The target is an ASCH domain-containing protein from Gammaproteobacteria, and the sequence used here may be just one domain of it.

Target sequence: MIINGIEITKGLIVDKPWIDLILNGEKTWEMRTYSTKYRGQFALIEKGTGLIVGVSTLVDALNPLLPNELMLFFEKHRVDYKSQPELLKWNTPWVLDQSHRVTPTKYKHKQGAVIWVNL

The site is a patch of short helices and loops, which a helical minibinder of 71 residues covers with its second and third helices.

Starting binder sequence: MSELERQLEELAEEFSADLSGEDRERFRKIFEEVKDFWLDFLEDVKPRGPAFVREVMKYYLNALKQRVLNR

Computed backbone of the complex, before any changes:
Amino acid sequence: MIINGIEITKGLIVDKPWIDLILNGEKTWEMRTYSTKYRGQFALIEKGTGLIVGVSTLVDALNPLLPNELMLFFEKHRVDYKSQPELLKWNTPWVLDQSHRVTPTKYKHKQGAVIWVNL
Amino acid sequence: MSELERQLEELAEEFSADLSGEDRERFRKIFEEVKDFWLDFLEDVKPRGPAFVREVMKYYLNALKQRVLNR
């Protein structure tokens, strides 16, 4: 799929409020349960809308954080683990860079991926 | 010692059992530094049930083990 003149083949579904924080550059760590070897650009899909609303770049995946580090690095991950303890399994930072909004665009869901949306 | 702390200690021994002497010492040292903070978090997840509590323990003990092994 071509977005702003660049072919992007992977998307990630992210919910509010975190997707807006990523798009504004305020959240640079997307917290996941598992690591990934993928590096490169991907589309940000707002959960529940079927729309691509931005693009980001996955530049690194860090080792899982310890519980005390979740508090220390709130400004990067923006997950309030105290209010939502069910999210504690999300302890693995995917480091993002160059996140920006695009004109909201429908995408066609392709089969074959569990974590990533194929575009 | 609370039941929660006892369960966490038991799992910590299981996760560190196959570590070398130096790595096991590092694992135990870091674990003792952070254990009280972990127990506070685990109290927040107790309403989710004992199976979920045990999964959270495993996620973070694995994180500690990876930290020790991946220096």

All structures and outcomes described here are computed predictions, and real binding may differ.

Two stretches of the target form most of the site. One, from N63 to M71, offers nonpolar P64, L66, P67 and M71 beside polar N68 and acidic E69. The other, from Y81 to N91, sets P85 and L88 among charged K82, E86 and K89.

At the start, binder F37 and W38 lie against the first stretch, binder V45, F52 and V56 lie against the second, and binder F41 and Y60 reach both. Binder D40, R48 and R67 form salt bridges with target K82, E86 and E69, respectively. Each candidate carries mutations made in the current lead, meaning the best binder so far, and is compared with it.

Y60M/N62D is predicted to make the binder hold the target far better. Binder Y60, on helix 3, contacts target L65, L66, P67, L70, L88 and N91 and hydrogen bonds to the L88 backbone, whereas methionine rests only on P67 and L88. Binder position 62 has no lasting contact in either form.

Elsewhere on helix 3, binder V56, Y59 and A63 let go of target L88, T33 and P64, respectively. On helix 2, binder V34 now meets target N68, binder W38 hydrogen bonds to that same asparagine, and binder F41 reaches target P85. Replacing a rigid ring with a flexible chain may let helix 2 settle more closely, although the two mutations cannot be judged separately. Both carry forward.

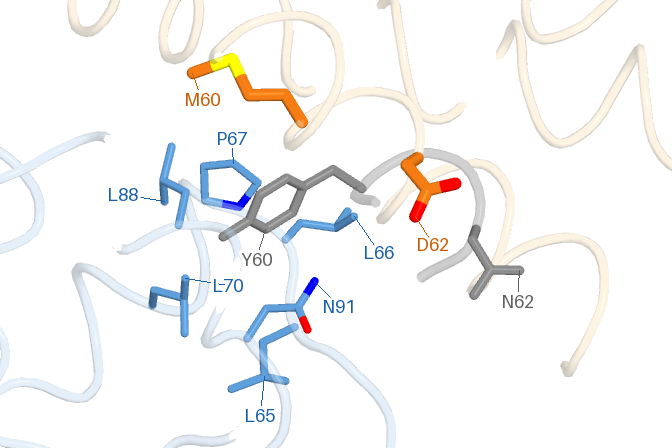
Y60M/N62D, with old side chains in gray, new ones in orange, and target L65, L66, P67, L70, L88 and N91 in blue. Dashes in these pictures mark polar contacts in a single prediction; the text counts only contacts that most of the models share.

The candidate I30M/V34S underperforms the current lead by a wide margin in the prediction. In the lead, binder I30 only grazes target L66, and binder V34 sits against target N68. The candidate cannot be placed reliably on the target, so its contacts are unknown. Serine offers less nonpolar surface than valine and methionine is longer than isoleucine, so either could disturb the fit of helix 2. Neither is kept.

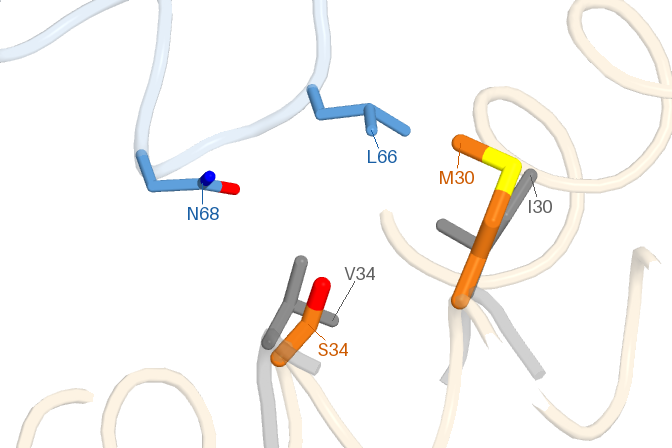
I30M/V34S beside target L66 and N68.

Under V34L/F37I, the predicted affinity moves sharply downward. Binder V34 and F37 both lean on target N68 in the lead, and the phenylalanine also meets target M71. No dependable arrangement of the new complex emerges. Leucine adds bulk while isoleucine removes a flat ring one helical turn away, so the surface may have an unsuitable shape despite staying hydrophobic. The lead stands.

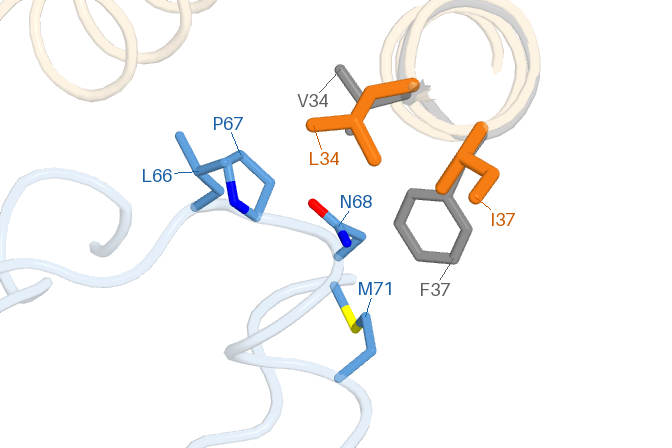
V34L/F37I with target L66, P67, N68 and M71.

With D44E/R67A, modelled binding suffers badly. In the lead, binder D44 forms a salt bridge with target K82, while binder R67 lies along target L66 and pairs with target E69. Arginine suits that spot because it has a nonpolar stem and a positive tip, and alanine has neither the reach nor the charge. That looks more disruptive than lengthening an acid, but the mutations come together and the candidate's position is uncertain. Both are dropped.

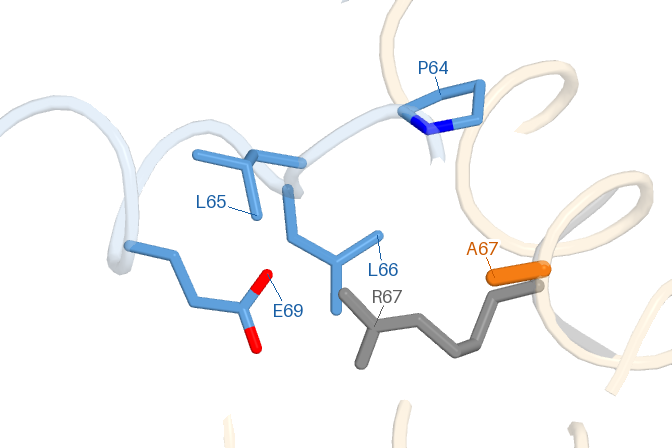
R67A laid onto the earlier design's pose, near target P64, L65, L66 and E69.

Next comes R48E/L64M, expected to give a far looser binder than the current lead. Binder R48 hydrogen bonds to the backbone of target S83, rests on target P85 and pairs with target E86, while binder L64 touches target L66. The new contacts cannot be read with confidence. Glutamate cannot donate that hydrogen bond and might be repelled by target E86, though the methionine could also contribute. The lead is unchanged.

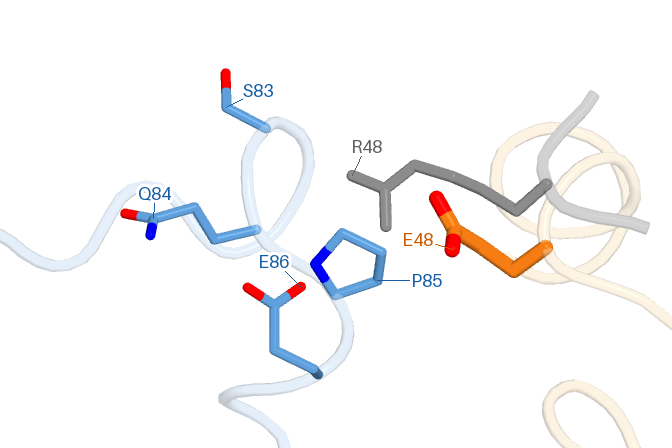
R48E beside target S83, Q84, P85 and E86.

V45I/F52L makes the design bind better, according to the prediction. Binder position 45 stays on target P85 with one extra carbon, and leucine at binder position 52 covers target P85 and E86 as phenylalanine does. Meanwhile, binder R48 loses its salt bridge with target E86, and binder M60 and L64 lose touch with target L88 and L66, respectively. The contacts do not explain the gain, but they suggest that this salt bridge is dispensable. The candidate becomes the current lead.

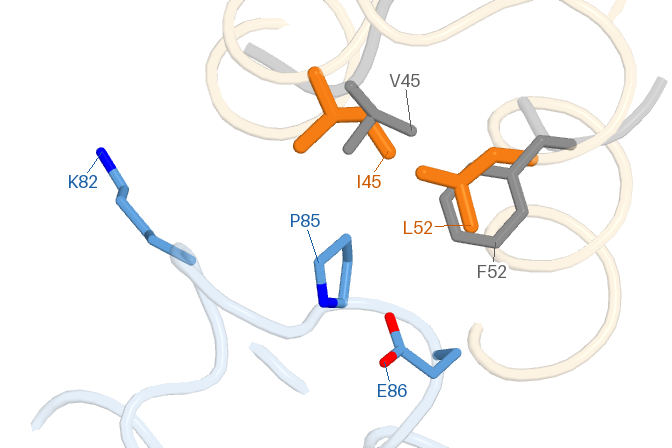
V45I/F52L with target K82, P85 and E86.

R48E/Q66D falls far short of the current lead in computed binding. Glutamate at binder position 48 gives up the hydrogen bond to the target S83 backbone and only brushes target P85. The salt bridge from binder D44 to target K82 also disappears. Binder position 66 skims target P64 both before and after. Since R48E appears in another large loss with a different partner, it is the likelier cause, perhaps because an acid suits the neighborhood of target E86 poorly. Neither mutation is retained.

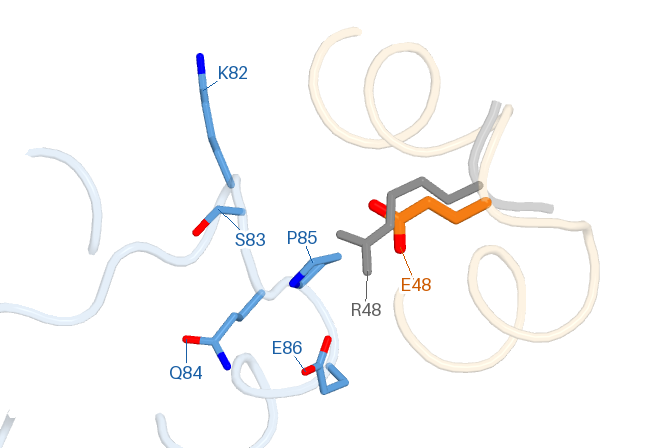
R48E and the target stretch from K82 to E86.

Under I45V/E55K, the expected affinity rises. Binder position 45 returns to valine and still meets target P85, so the isoleucine is evidently unnecessary. Binder E55 makes glancing contact with target E86, whereas lysine has no regular partner, and binder L52 slips off target P85. Replacing a negative charge with a positive one near an acidic patch may help even without a salt bridge, though this pair does not isolate that effect. The candidate takes over as lead, carrying F52L/E55K/Y60M/N62D relative to the start.

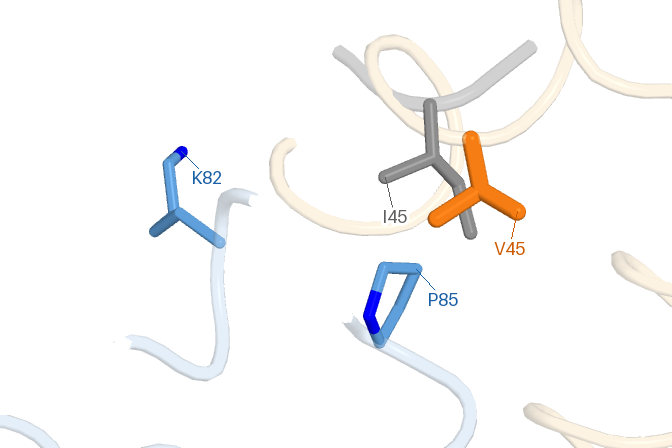
I45V near target K82 and P85.

As for V34N/K65R, predicted binding is essentially unaffected. Asparagine at binder position 34 replaces valine's packing against target N68 with a hydrogen bond, while binder W38 loses its own bond to that residue. Binder F37 gains contact with target P67, and binder R67 bonds to the target P64 backbone. Binder position 65 stays unengaged. The exchanges may roughly cancel, and the current lead remains.

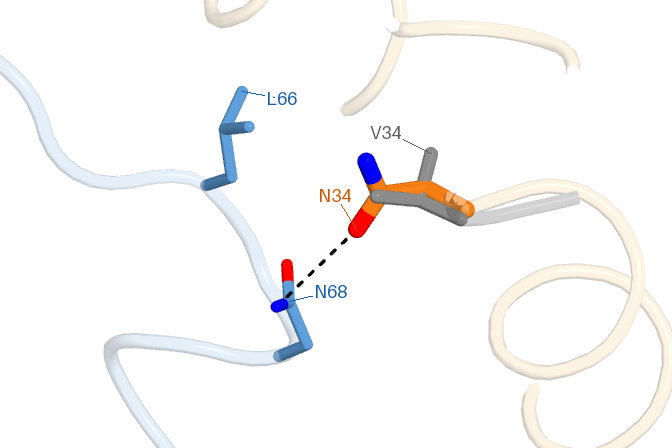
V34N beside target L66 and N68.

The candidate D40S/Y59G is modelled as a much weaker binder than the current lead. Binder position 40 has no persistent contact in either design. Binder Y59, however, spreads across target E86, L88 and K89, and glycine loses all of this. Glycine also tends to destabilize helices, so lost packing and a floppier helix 3 are both plausible reasons. The pair is set aside.

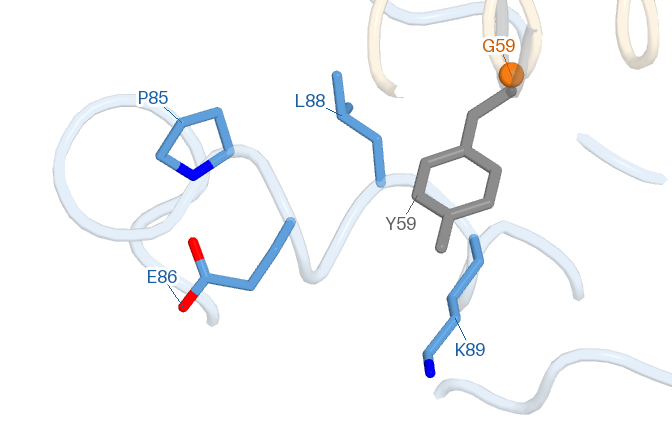
Y59G with target P85, E86, L88 and K89.

R48H/V56L is predicted to make the design bind worse. Histidine keeps binder position 48 on target P85 but loses the hydrogen bond to the target S83 backbone. Leucine extends binder position 56 from target P85 to target L88 as well, while binder F41 loses that target leucine. Binder F37 and W38 gain target P67 and L66, respectively, but the links from binder V34 and W38 to target N68 break. The larger leucine may be nudging helix 2 aside, or the shorter histidine may anchor it less well. The lead holds.

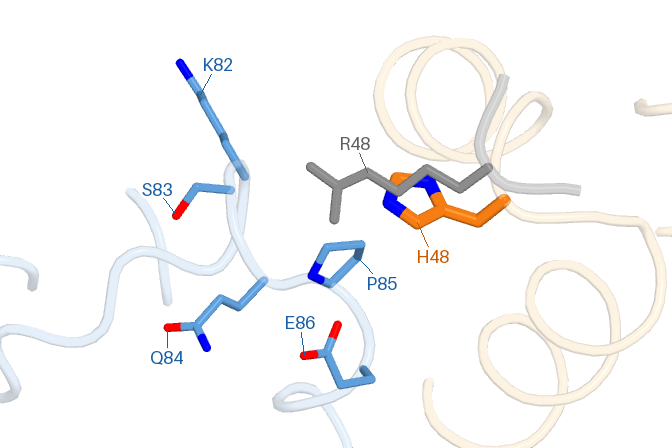
R48H alongside target K82, S83, Q84, P85 and E86.

I30L/D40E roughly matches the current lead in the prediction. Leucine at binder position 30 gives up isoleucine's faint touch on target L66, and binder L64 picks up contact there. Neither acid at binder position 40 engages the target steadily. These conservative changes at the margin of the interface appear tolerated, but they are not carried forward.

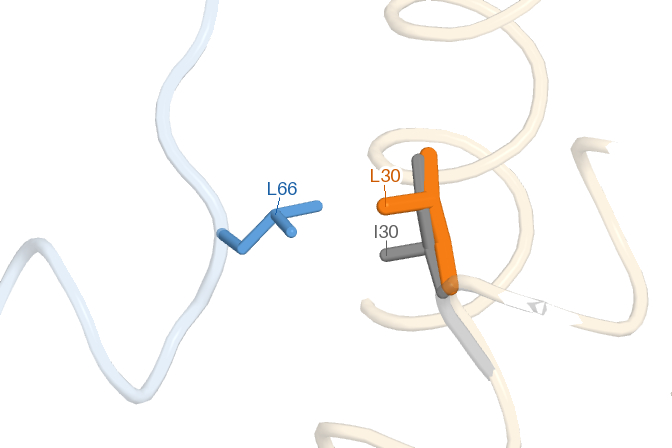
I30L near target L66.

Under R48K/Y59R, the computed affinity drops steeply. Lysine at binder position 48 preserves both the hydrogen bond to the target S83 backbone and the contact with target P85. Arginine at binder position 59 keeps only target K89, losing target E86 and L88 and bringing like charges together. That points toward Y59R as the costlier mutation, without showing that R48K is harmless. Both are discarded.

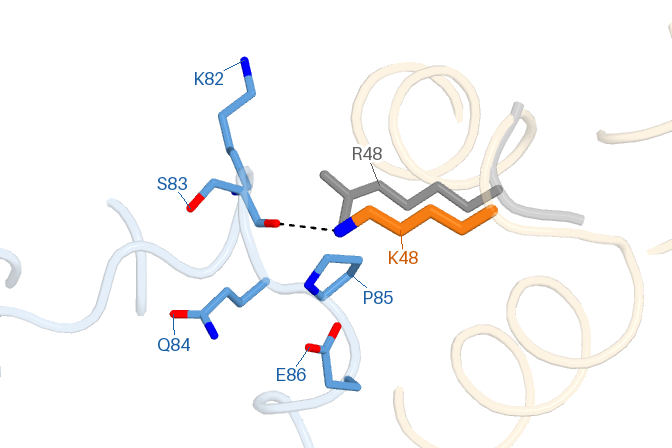
R48K and the target stretch from K82 to E86.

With F37H/F41Q, expected binding suffers greatly. Binder F41 nestles among target Y81, K82, P85 and L88 in the lead. Glutamine leaves that cluster, touching target P67 and hydrogen bonding to the backbone of target P67 and N68. Histidine at binder position 37 retains target N68 but loses target M71, while binder W38 adds packing on target L66 and N68. The new bonds and contacts apparently cannot replace two nonpolar rings, and the lead keeps both phenylalanines.

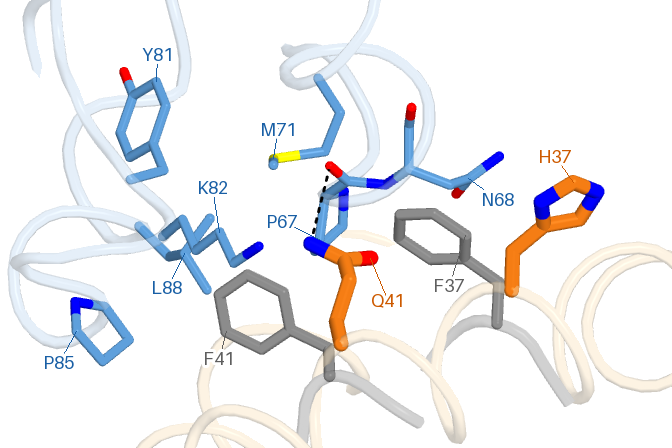
F37H/F41Q among target P67, N68, M71, Y81, K82, P85 and L88.

Evaluating F41E/Y59L gives a binder predicted to be looser than the current lead. Glutamate at binder position 41 abandons the phenylalanine's cluster and scarcely reaches target M71. Leucine at binder position 59 still covers target E86, L88 and K89. Binder Q66 gains a hydrogen bond to target N91, and binder L52 loses target E86. Putting a charge in a largely nonpolar seat is the more evident liability, and the candidate is not adopted.

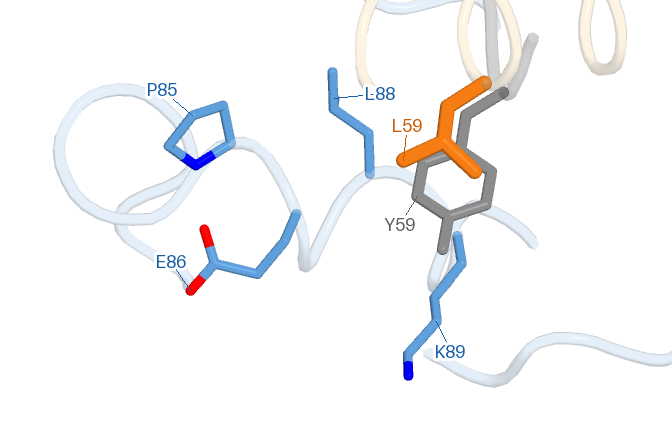
Y59L with target P85, E86, L88 and K89.

W38K/L52D makes the modelled binding far worse. In the lead, binder W38 rests on target P67 and hydrogen bonds to target N68, a double role suited to tryptophan's broad ring and NH group. Binder L52 lies against target E86. No trustworthy placement is found for the candidate, so the reasons are conjecture: lysine lacks the flat face, and aspartate would put one acid beside another. The lead stays.

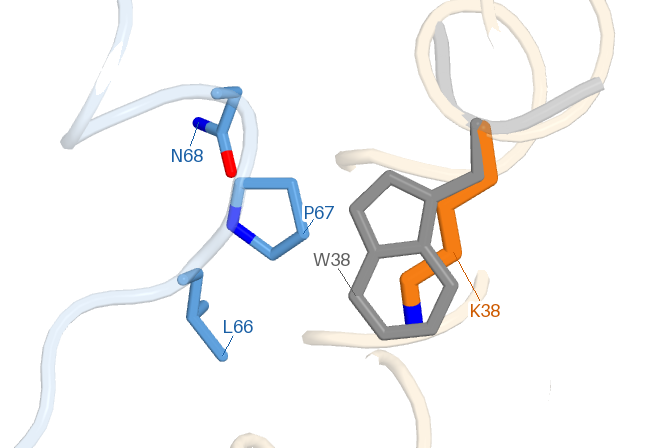
W38K beside target L66, P67 and N68.

K55E/Y59F underperforms the current lead in predicted binding. Binder position 55 has no stable contact with either charge, and phenylalanine at binder position 59 meets target E86, L88 and K89 just as tyrosine does. The contacts therefore offer no explanation. Restoring a negative charge near target E86 would fit the earlier gain with I45V/E55K, but the missing tyrosine hydroxyl may matter too. Neither mutation is kept.

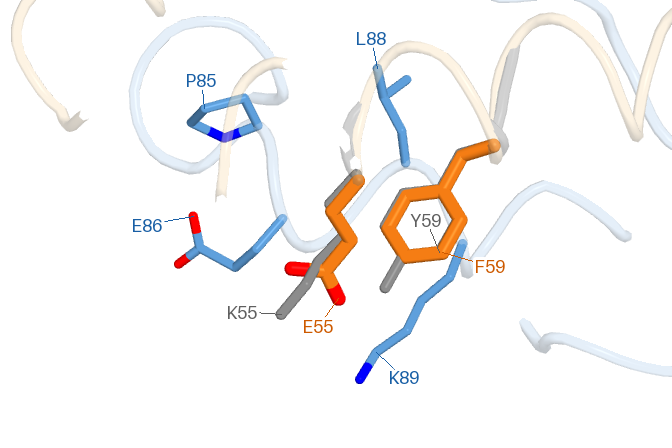
K55E/Y59F near target P85, E86, L88 and K89.

Under F37I/F41H, the predicted affinity moves far downward. Isoleucine at binder position 37 loses target M71 and only grazes target N68. Histidine at binder position 41 makes just fleeting contact with target M71, Y81, K82, P85 and L88. Both replacements are smaller than phenylalanine, and histidine is more polar, so they probably fill this surface less snugly. The lead is retained.

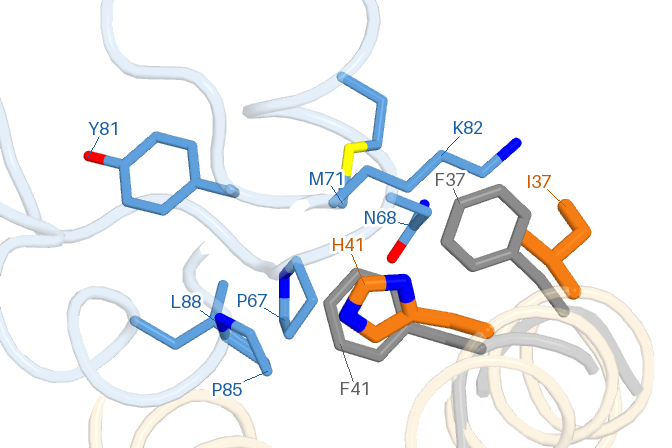
F37I/F41H among target P67, N68, M71, Y81, K82, P85 and L88.

The best design overall is the lead established by I45V/E55K. It differs from the start by F52L/E55K/Y60M/N62D, has a confidently modelled interface, and is predicted to bind far better than the starting binder.

Final binder sequence: MSELERQLEELAEEFSADLSGEDRERFRKIFEEVKDFWLDFLEDVKPRGPALVRKVMKYMLDALKQRVLNR

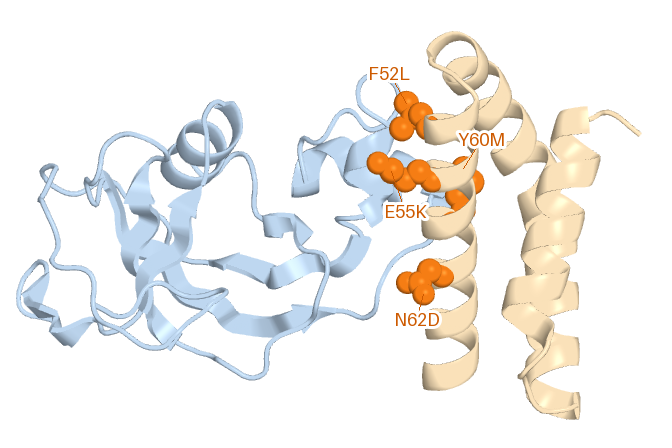
The whole final complex, with the target in pale blue, the binder in pale orange, and side chains that differ from the start as orange spheres.

For this target, the predictions favor an aromatic center on helix 2: binder F41 against target Y81, K82, P85 and L88, binder F37 against target N68 and M71, and binder W38 on target P67 with a hydrogen bond to target N68. On helix 3 they favor binder Y59 across target E86, L88 and K89. Around these rings, moderately sized nonpolar side chains do well, with binder M60 on target P67, binder L52 on target E86, and binder V45 and V56 on target P85. Binder position 34 can meet target N68 with either valine or asparagine.

At the edges, the predictions favor long, positive side chains: binder R48 reaching the target S83 backbone, binder R67 spanning target L66 and E69, and possibly binder K55 in the vicinity of target E86. They disfavor acids at binder positions 48, 52 and 55, smaller or more polar replacements for the helix 2 rings, and loss of the binder's Y59. Because every candidate changes two residues, each preference is an inference, firmest where different pairings point the same way.